Interviewer: The target is the ATP synthase F1 complex delta/epsilon subunit N-terminal domain-containing protein from a Dependentiae bacterium, possibly just one domain of it.

Target sequence: MKLRIIRPDEEEQFSIVWLEVETPVGNFVIHSGHAPTLLTLLPTHDIIFKLKTGEQRSIAIVRGIAEITREGATIIISE

Starting nanobody, numbered sequentially along the chain: QVQLQESGGGLVQPGGSLRLSCAASGSDFIFDEMGWYRQPPGKQREWVATIEYNGVPHYADSVKGRFAISRDNAKNTVYLQMNDLKPEDTAVYYCNAILDNRRSWGQGTQVTVSS

Predicted complex (target, then binder):
């Protein structure tokens, strides 16, 4: 699935296997085809994703929202 | 509920070796992924290695060629053989596993590489 990471002055895109987020209601590992949803991200936890190569990457966030669609995810980071 | 227990950490001299083990309990299912993260002193937690349910391993560039991950699905156990250890490998090593779209974490085991 496609992952977009949007910051105030830059944007990155990745082809990923899954995205892991921590939210106030729990930890989720999200794969392609997940039902559309909007998640508030916990600032004390990294987002983690697995690249198509099998490598896992982590991104620290202060404030952010994850928009999940059936085709992928967009992470909007305000800080 | 899944519980992960690490063992095999300790103090070792540079160039030495350690073997970490992590046993999972609370599930009879084969995990989709098992692996290791580490947190060096004063740094963020970083990915080390992953092994898929079918035995396919993946490694971070910093450990490739020195570390070997394996799993025993009958015992729900993952292993990390760490060879040619360097001071930069000093960290708390966290076992982790993914099942049913959820990651579980172990408590961590300290590995210290110092002369």

Designer: Every structure and outcome here is a computed prediction, not a laboratory measurement.

Interviewer: Is p.Glu52Asn deleterious to binding of the target?

Designer: Yes, severely so in the prediction. Glu52, in the binder's CDR2, forms a salt bridge with target Lys50. Asparagine is shorter and uncharged, which probably explains why no reliable complex emerges. The starting design remains the parent sequence, the best so far, on which the next step builds.

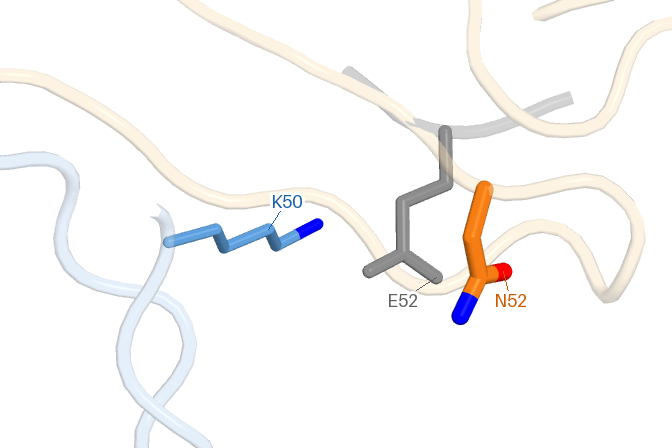
Binder p.Glu52Asn beside target Lys50, with the old side chain gray, the new one orange and the target blue. These views use one predicted model apiece and draw its polar contacts as dashes; the discussion ignores those that don't recur across predictions.

Interviewer: In the model, does p.Arg103Met tighten or loosen the complex?

Designer: It greatly loosens the modelled complex, leaving no dependable pose. Arg103 in CDR3 packs against target Glu20, forms a salt bridge with it and hydrogen-bonds to target Gln56. Methionine offers length without the charge or hydrogen-bond donors, which appear essential here. Arginine stays.

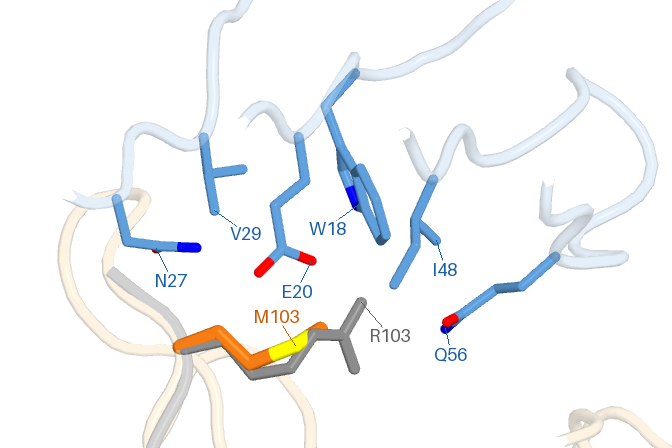
p.Arg103Met overlaid on the parent pose, near target Glu20 and Gln56.

Interviewer: Tighter or looser binding after p.Pro57Ala/p.His58Tyr?

Designer: Tighter, by prediction. In CDR2, His58 rests against target Gly54, while Tyr58 covers both Thr53 and Gly54. The larger ring plausibly suits the backbone that a glycine leaves exposed. Position 57 makes no steady contact before or after, but losing proline could alter the loop, so neither replacement gets sole credit. Both enter the parent sequence.

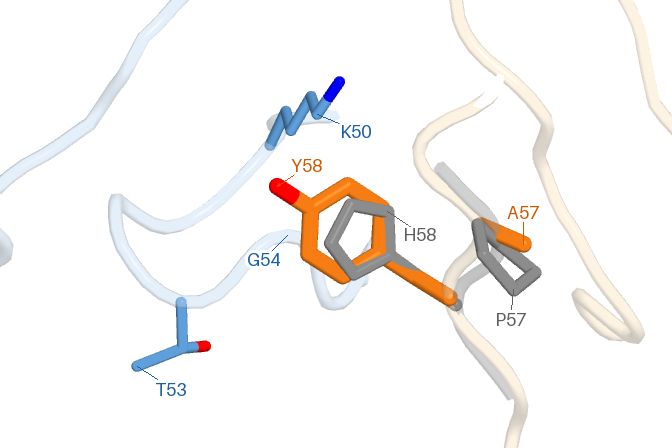
p.Pro57Ala/p.His58Tyr with target Lys50, Thr53 and Gly54.

Interviewer: Would p.Phe29Leu/p.Asp100Asn be a step backward?

Designer: No, a predicted step forward, and both are kept. One shrinks a hydrophobic side chain in CDR1, and the other removes a negative charge from CDR3. Neither position touches the target steadily in either version, so contacts don't explain the gain.

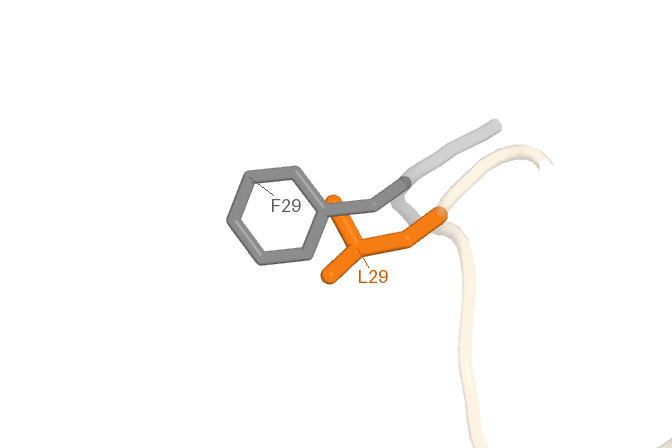
p.Phe29Leu, with no target residue close enough to show.

Interviewer: Is p.Glu33Leu/p.Arg102Tyr worth synthesizing if I want tighter binding?

Designer: No, it is expected to bind far worse, with no convincing pose. Glu33 in CDR1 hydrogen-bonds to target Trp18 and Gln56, packs on Trp18 and Lys50, and pairs with the lysine's charge. Leucine cannot supply those polar bonds. Binder Arg102 only grazes target Asn27 and Val29, so Glu33 seems the costlier loss, though the pair can't be separated.

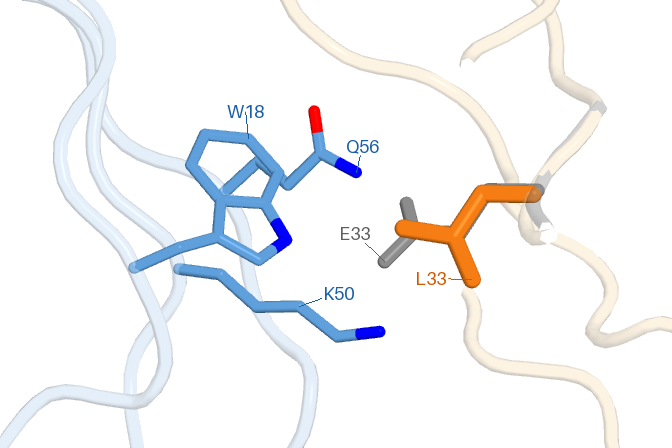
p.Glu33Leu overlaid on the parent pose, near target Trp18, Lys50 and Gln56.

Interviewer: Would p.Tyr58Trp/p.Asn101Arg hurt the binder's grip?

Designer: Yes, the predicted grip weakens sharply and placement becomes uncertain. Asn101 in CDR3 lies against target Val29, and their backbones share a hydrogen bond. Arginine might crowd that close approach, or tryptophan might fit the target's Thr53–Gly54 patch poorly. Neither is retained.

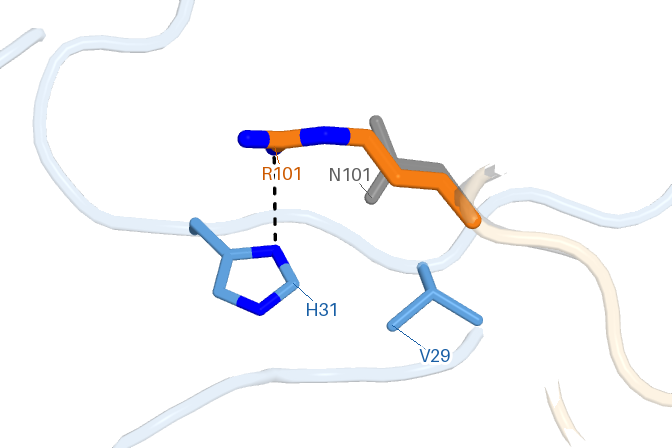
p.Asn101Arg beside target Val29 and His31.

Interviewer: Does p.Thr50Val/p.Arg102Gln impair binding?

Designer: Yes, heavily in the model, which finds no trustworthy arrangement. Binder Thr50 in CDR2 hydrogen-bonds to target Gln56, and valine has a similar shape without the hydroxyl. That suggests the bond matters, although losing the charge of the lightly touching Arg102 may contribute. The parent sequence stands.

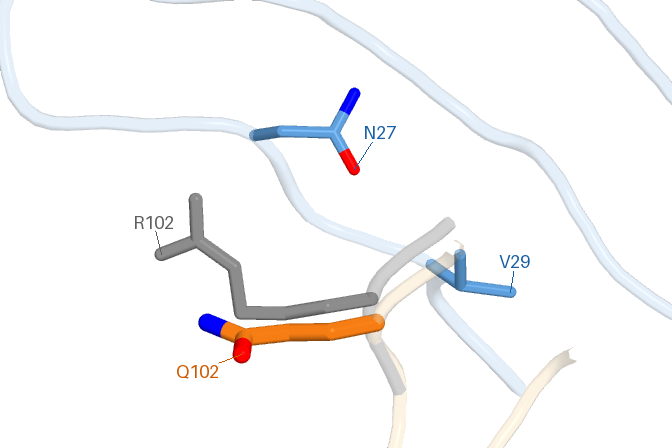
p.Arg102Gln beside target Asn27 and Val29.

Interviewer: Does p.Thr50Arg/p.Glu52Lys tighten or loosen the modelled complex?

Designer: It loosens it drastically, and no clear pose survives. The replacements remove the threonine that bonds to target Gln56 and the glutamate that pairs with target Lys50. They also put two positive charges near that lysine, where repulsion is likely. Both are dropped.

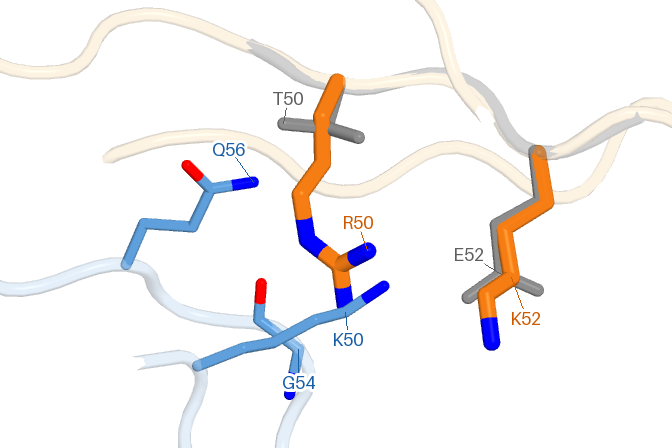
p.Thr50Arg/p.Glu52Lys overlaid on the parent pose, near target Lys50, Gly54 and Gln56.

Interviewer: Tighter or looser with p.Glu33His/p.Tyr58Phe?

Designer: Much looser, the prediction says, without a settled pose. Histidine can hydrogen-bond, but cannot replace Glu33's negative charge opposite target Lys50. Phenylalanine keeps the ring that covers target Thr53 and Gly54, so I suspect position 33 more, though the missing hydroxyl isn't tested alone. Neither carries forward.

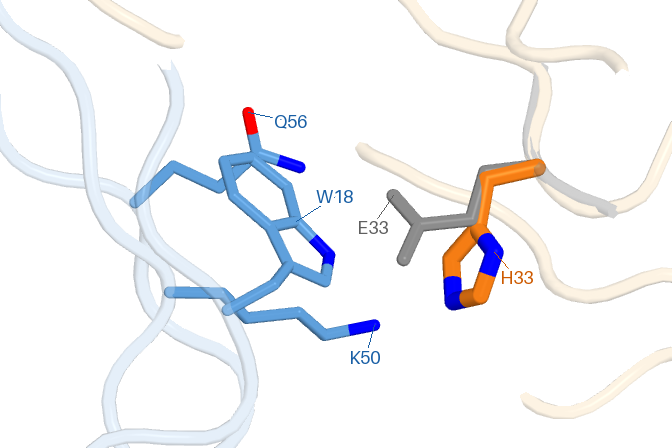
p.Glu33His overlaid on the parent pose, near target Trp18, Lys50 and Gln56.

Interviewer: Would p.Ile98Arg set this binder back?

Designer: Yes, predicted binding worsens greatly. Ile98 in CDR3 packs against target Trp18 and Val29, whereas arginine merely brushes them and His31. Binder Glu33 also loses its hydrogen bond to Trp18 and its packing on Trp18 and Lys50. Binder Arg45 gains a backbone hydrogen bond with target Ser58, but binder Asp61 now lies near the like-charged target Glu55. A long, charged side chain on this hydrophobic patch seems to unsettle its neighbours too, and isoleucine stays.

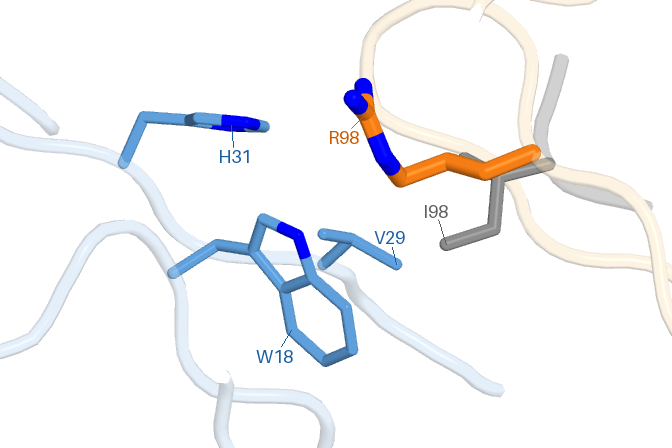
p.Ile98Arg beside target Trp18, Val29 and His31.

Interviewer: Is p.Thr50Glu worth making for tighter binding?

Designer: No, it is predicted to bind much worse, with no credible complex. An extra acid near target Lys50 might look attractive, but it replaces the short hydroxyl side chain bonded to target Gln56 and sits close to binder Glu33 and Glu52. Together with the valine and arginine variants, this suggests the site needs something both small and polar.

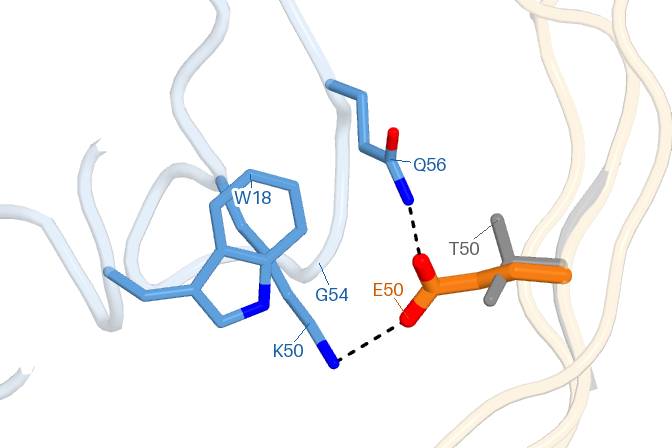
p.Thr50Glu with target Trp18, Lys50, Gly54 and Gln56.

Interviewer: Would p.Phe31Pro weaken the hold on the target?

Designer: No, it improves the predicted hold and joins the parent sequence. Neither residue at this CDR1 position makes steady contact, but the binder's framework Tyr37 regains packing on target Gln56. Proline restricts the backbone and may steady the loop leading to Glu33, though that is an inference.

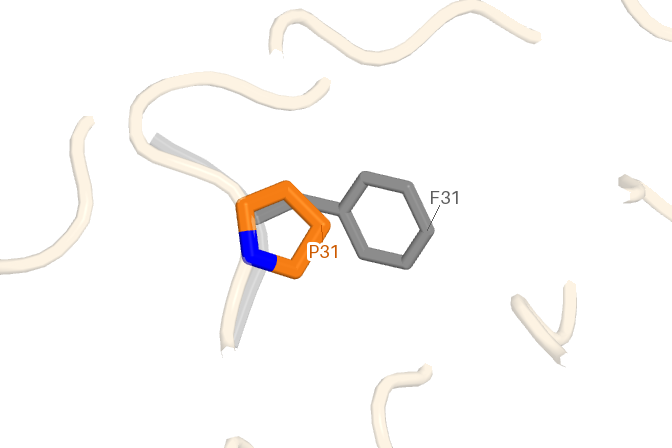
p.Phe31Pro, with no target residue close enough to show.

Interviewer: Is p.Tyr53Asp deleterious?

Designer: No, it is neutral in the prediction. Neither tyrosine nor aspartate at this CDR2 position engages the target consistently, which may be why such a different side chain is tolerated. The parent sequence keeps tyrosine.

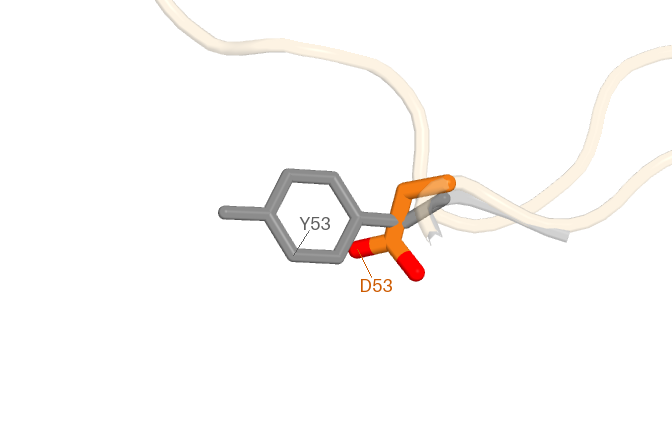
p.Tyr53Asp, with no target residue within drawing range.

Interviewer: Does the model tighten or loosen the complex with p.Glu33Pro/p.Arg103Leu?

Designer: The computed complex is far looser, with no reliable pose. Both of these salt bridges go, binder Glu33 to target Lys50 and binder Arg103 to target Glu20. The new side chains also can't reproduce their hydrogen bonds to target Trp18 and Gln56. In the parent sequence, which is retained, Arg103 additionally has a backbone hydrogen bond with target Asn27.

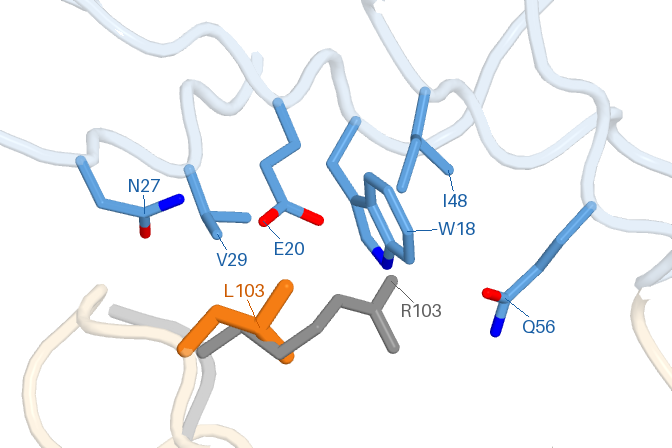
p.Arg103Leu overlaid on the parent pose, near target Glu20, Asn27 and Gln56.

Interviewer: Tighter or looser after p.Tyr53Asp/p.Val56Thr?

Designer: Neither, really, as modelled. Both CDR2 positions lack steady target contact before and after, so the added polarity apparently finds no partner. The parent sequence is unchanged.

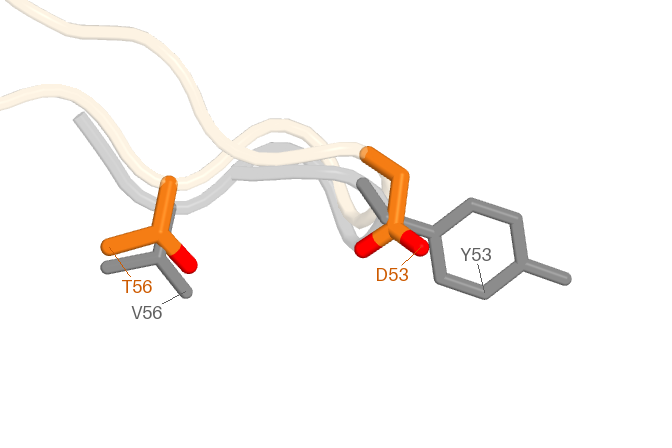
p.Tyr53Asp/p.Val56Thr, with no target residue close enough to show.

Interviewer: Would p.Tyr58Asp/p.Arg103Glu be a step backward?

Designer: Yes, a large one in the prediction, and the binder adopts a different pose. Asp58 packs on target Lys2 and hydrogen-bonds to Ser15, while Glu103 just skims target Val17. The original site probably fails because an acid would face target Glu20 and the ring over Thr53 and Gly54 is gone. The new contacts don't compensate, so neither is kept.

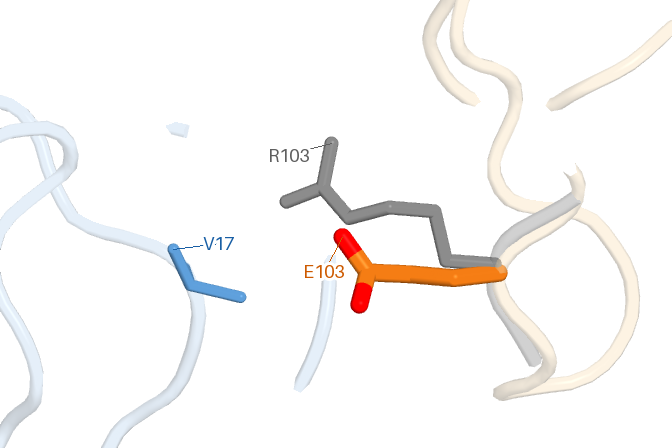
p.Arg103Glu near target Val17, with the parent binder overlaid on the new pose.

Interviewer: Is p.Glu52Tyr worth synthesizing?

Designer: No, binding is expected to be far poorer, and the pose is unresolved. An aromatic ring can sit against a lysine, but cannot form glutamate's salt bridge with target Lys50. Asparagine fails here too, which points to a need for negative charge. Glutamate stays.

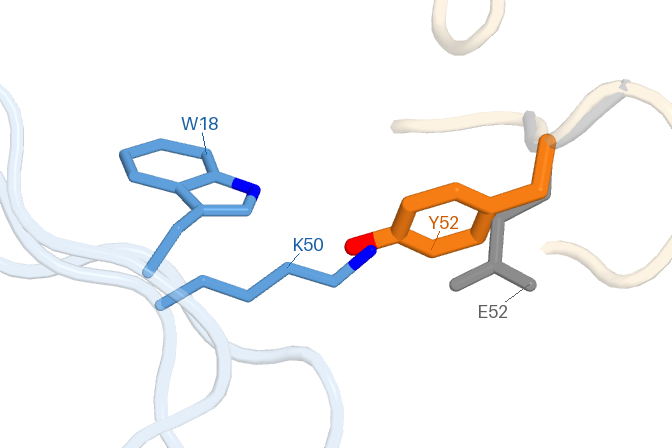
p.Glu52Tyr overlaid on the parent pose, near target Trp18 and Lys50.

Interviewer: Would p.Tyr58Gly/p.Ile98Val hurt the grip?

Designer: Yes, predicted binding falls steeply, with no firm pose. Glycine removes the ring lying on target Thr53 and Gly54, and valine shortens the side chain against target Trp18 and Val29. Lost packing is the likely cause, though I can't apportion it. Both are discarded.

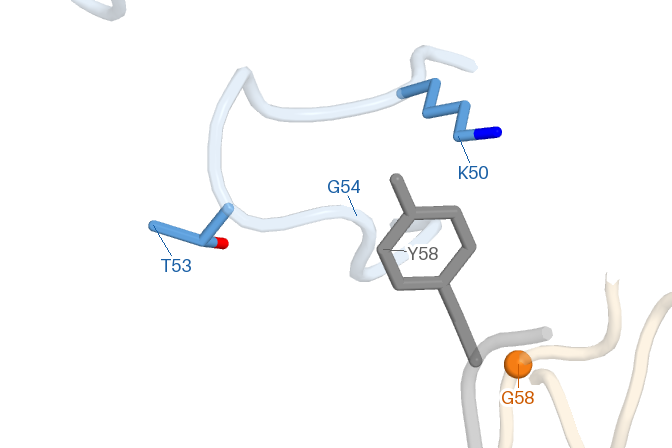
p.Tyr58Gly with target Lys50, Thr53 and Gly54.

Interviewer: Which design comes out best overall?

Designer: The one carrying p.Phe29Leu/p.Phe31Pro/p.Pro57Ala/p.His58Tyr/p.Asp100Asn. It is predicted to bind far better than the start, with moderate confidence in the interface.

Its sequence is: QVQLQESGGGLVQPGGSLRLSCAASGSDLIPDEMGWYRQPPGKQREWVATIEYNGVAYYADSVKGRFAISRDNAKNTVYLQMNDLKPEDTAVYYCNAILNNRRSWGQGTQVTVSS

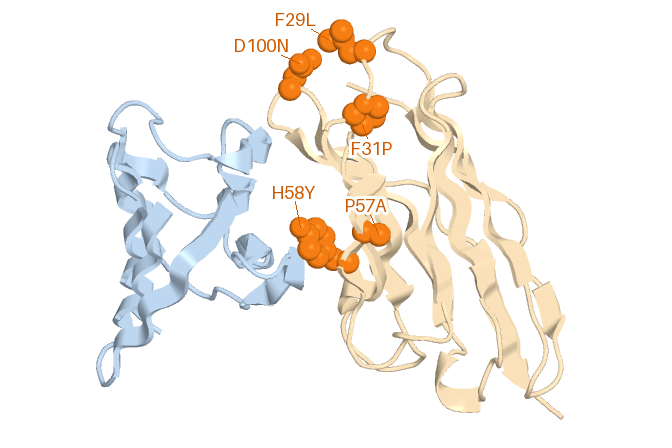
The whole final complex, with the target pale blue, the binder pale orange and side chains that differ from the start as orange spheres.

Interviewer: What does this target want from a binder?

Designer: The predictions favor acids at binder positions 33 and 52 around target Lys50, and arginine at 103 for target Glu20 and Gln56. That glutamine also takes hydrogen bonds from the binder's small Thr50 and its Tyr37.

Around these, they favor close packing: Ile98 on target Trp18 and Val29, Tyr58 on Thr53 and Gly54, and framework Trp47 along Gly54 to Gln56. Binder Asn101 pairs with Val29's backbone and hydrogen-bonds to target His31. The evidence for positions 33, 58 and 101 comes only from combined replacements, and Tyr37 and Trp47 are never varied.

The modelled gains mostly involve replacements without direct contact, in CDR1 and beside the contacting residues, while the tested changes at binder 53 and 56 make little difference. Avoid neutralizing or reversing the salt bridges, putting long charged side chains at 50 or 98, or stripping back the packing residues.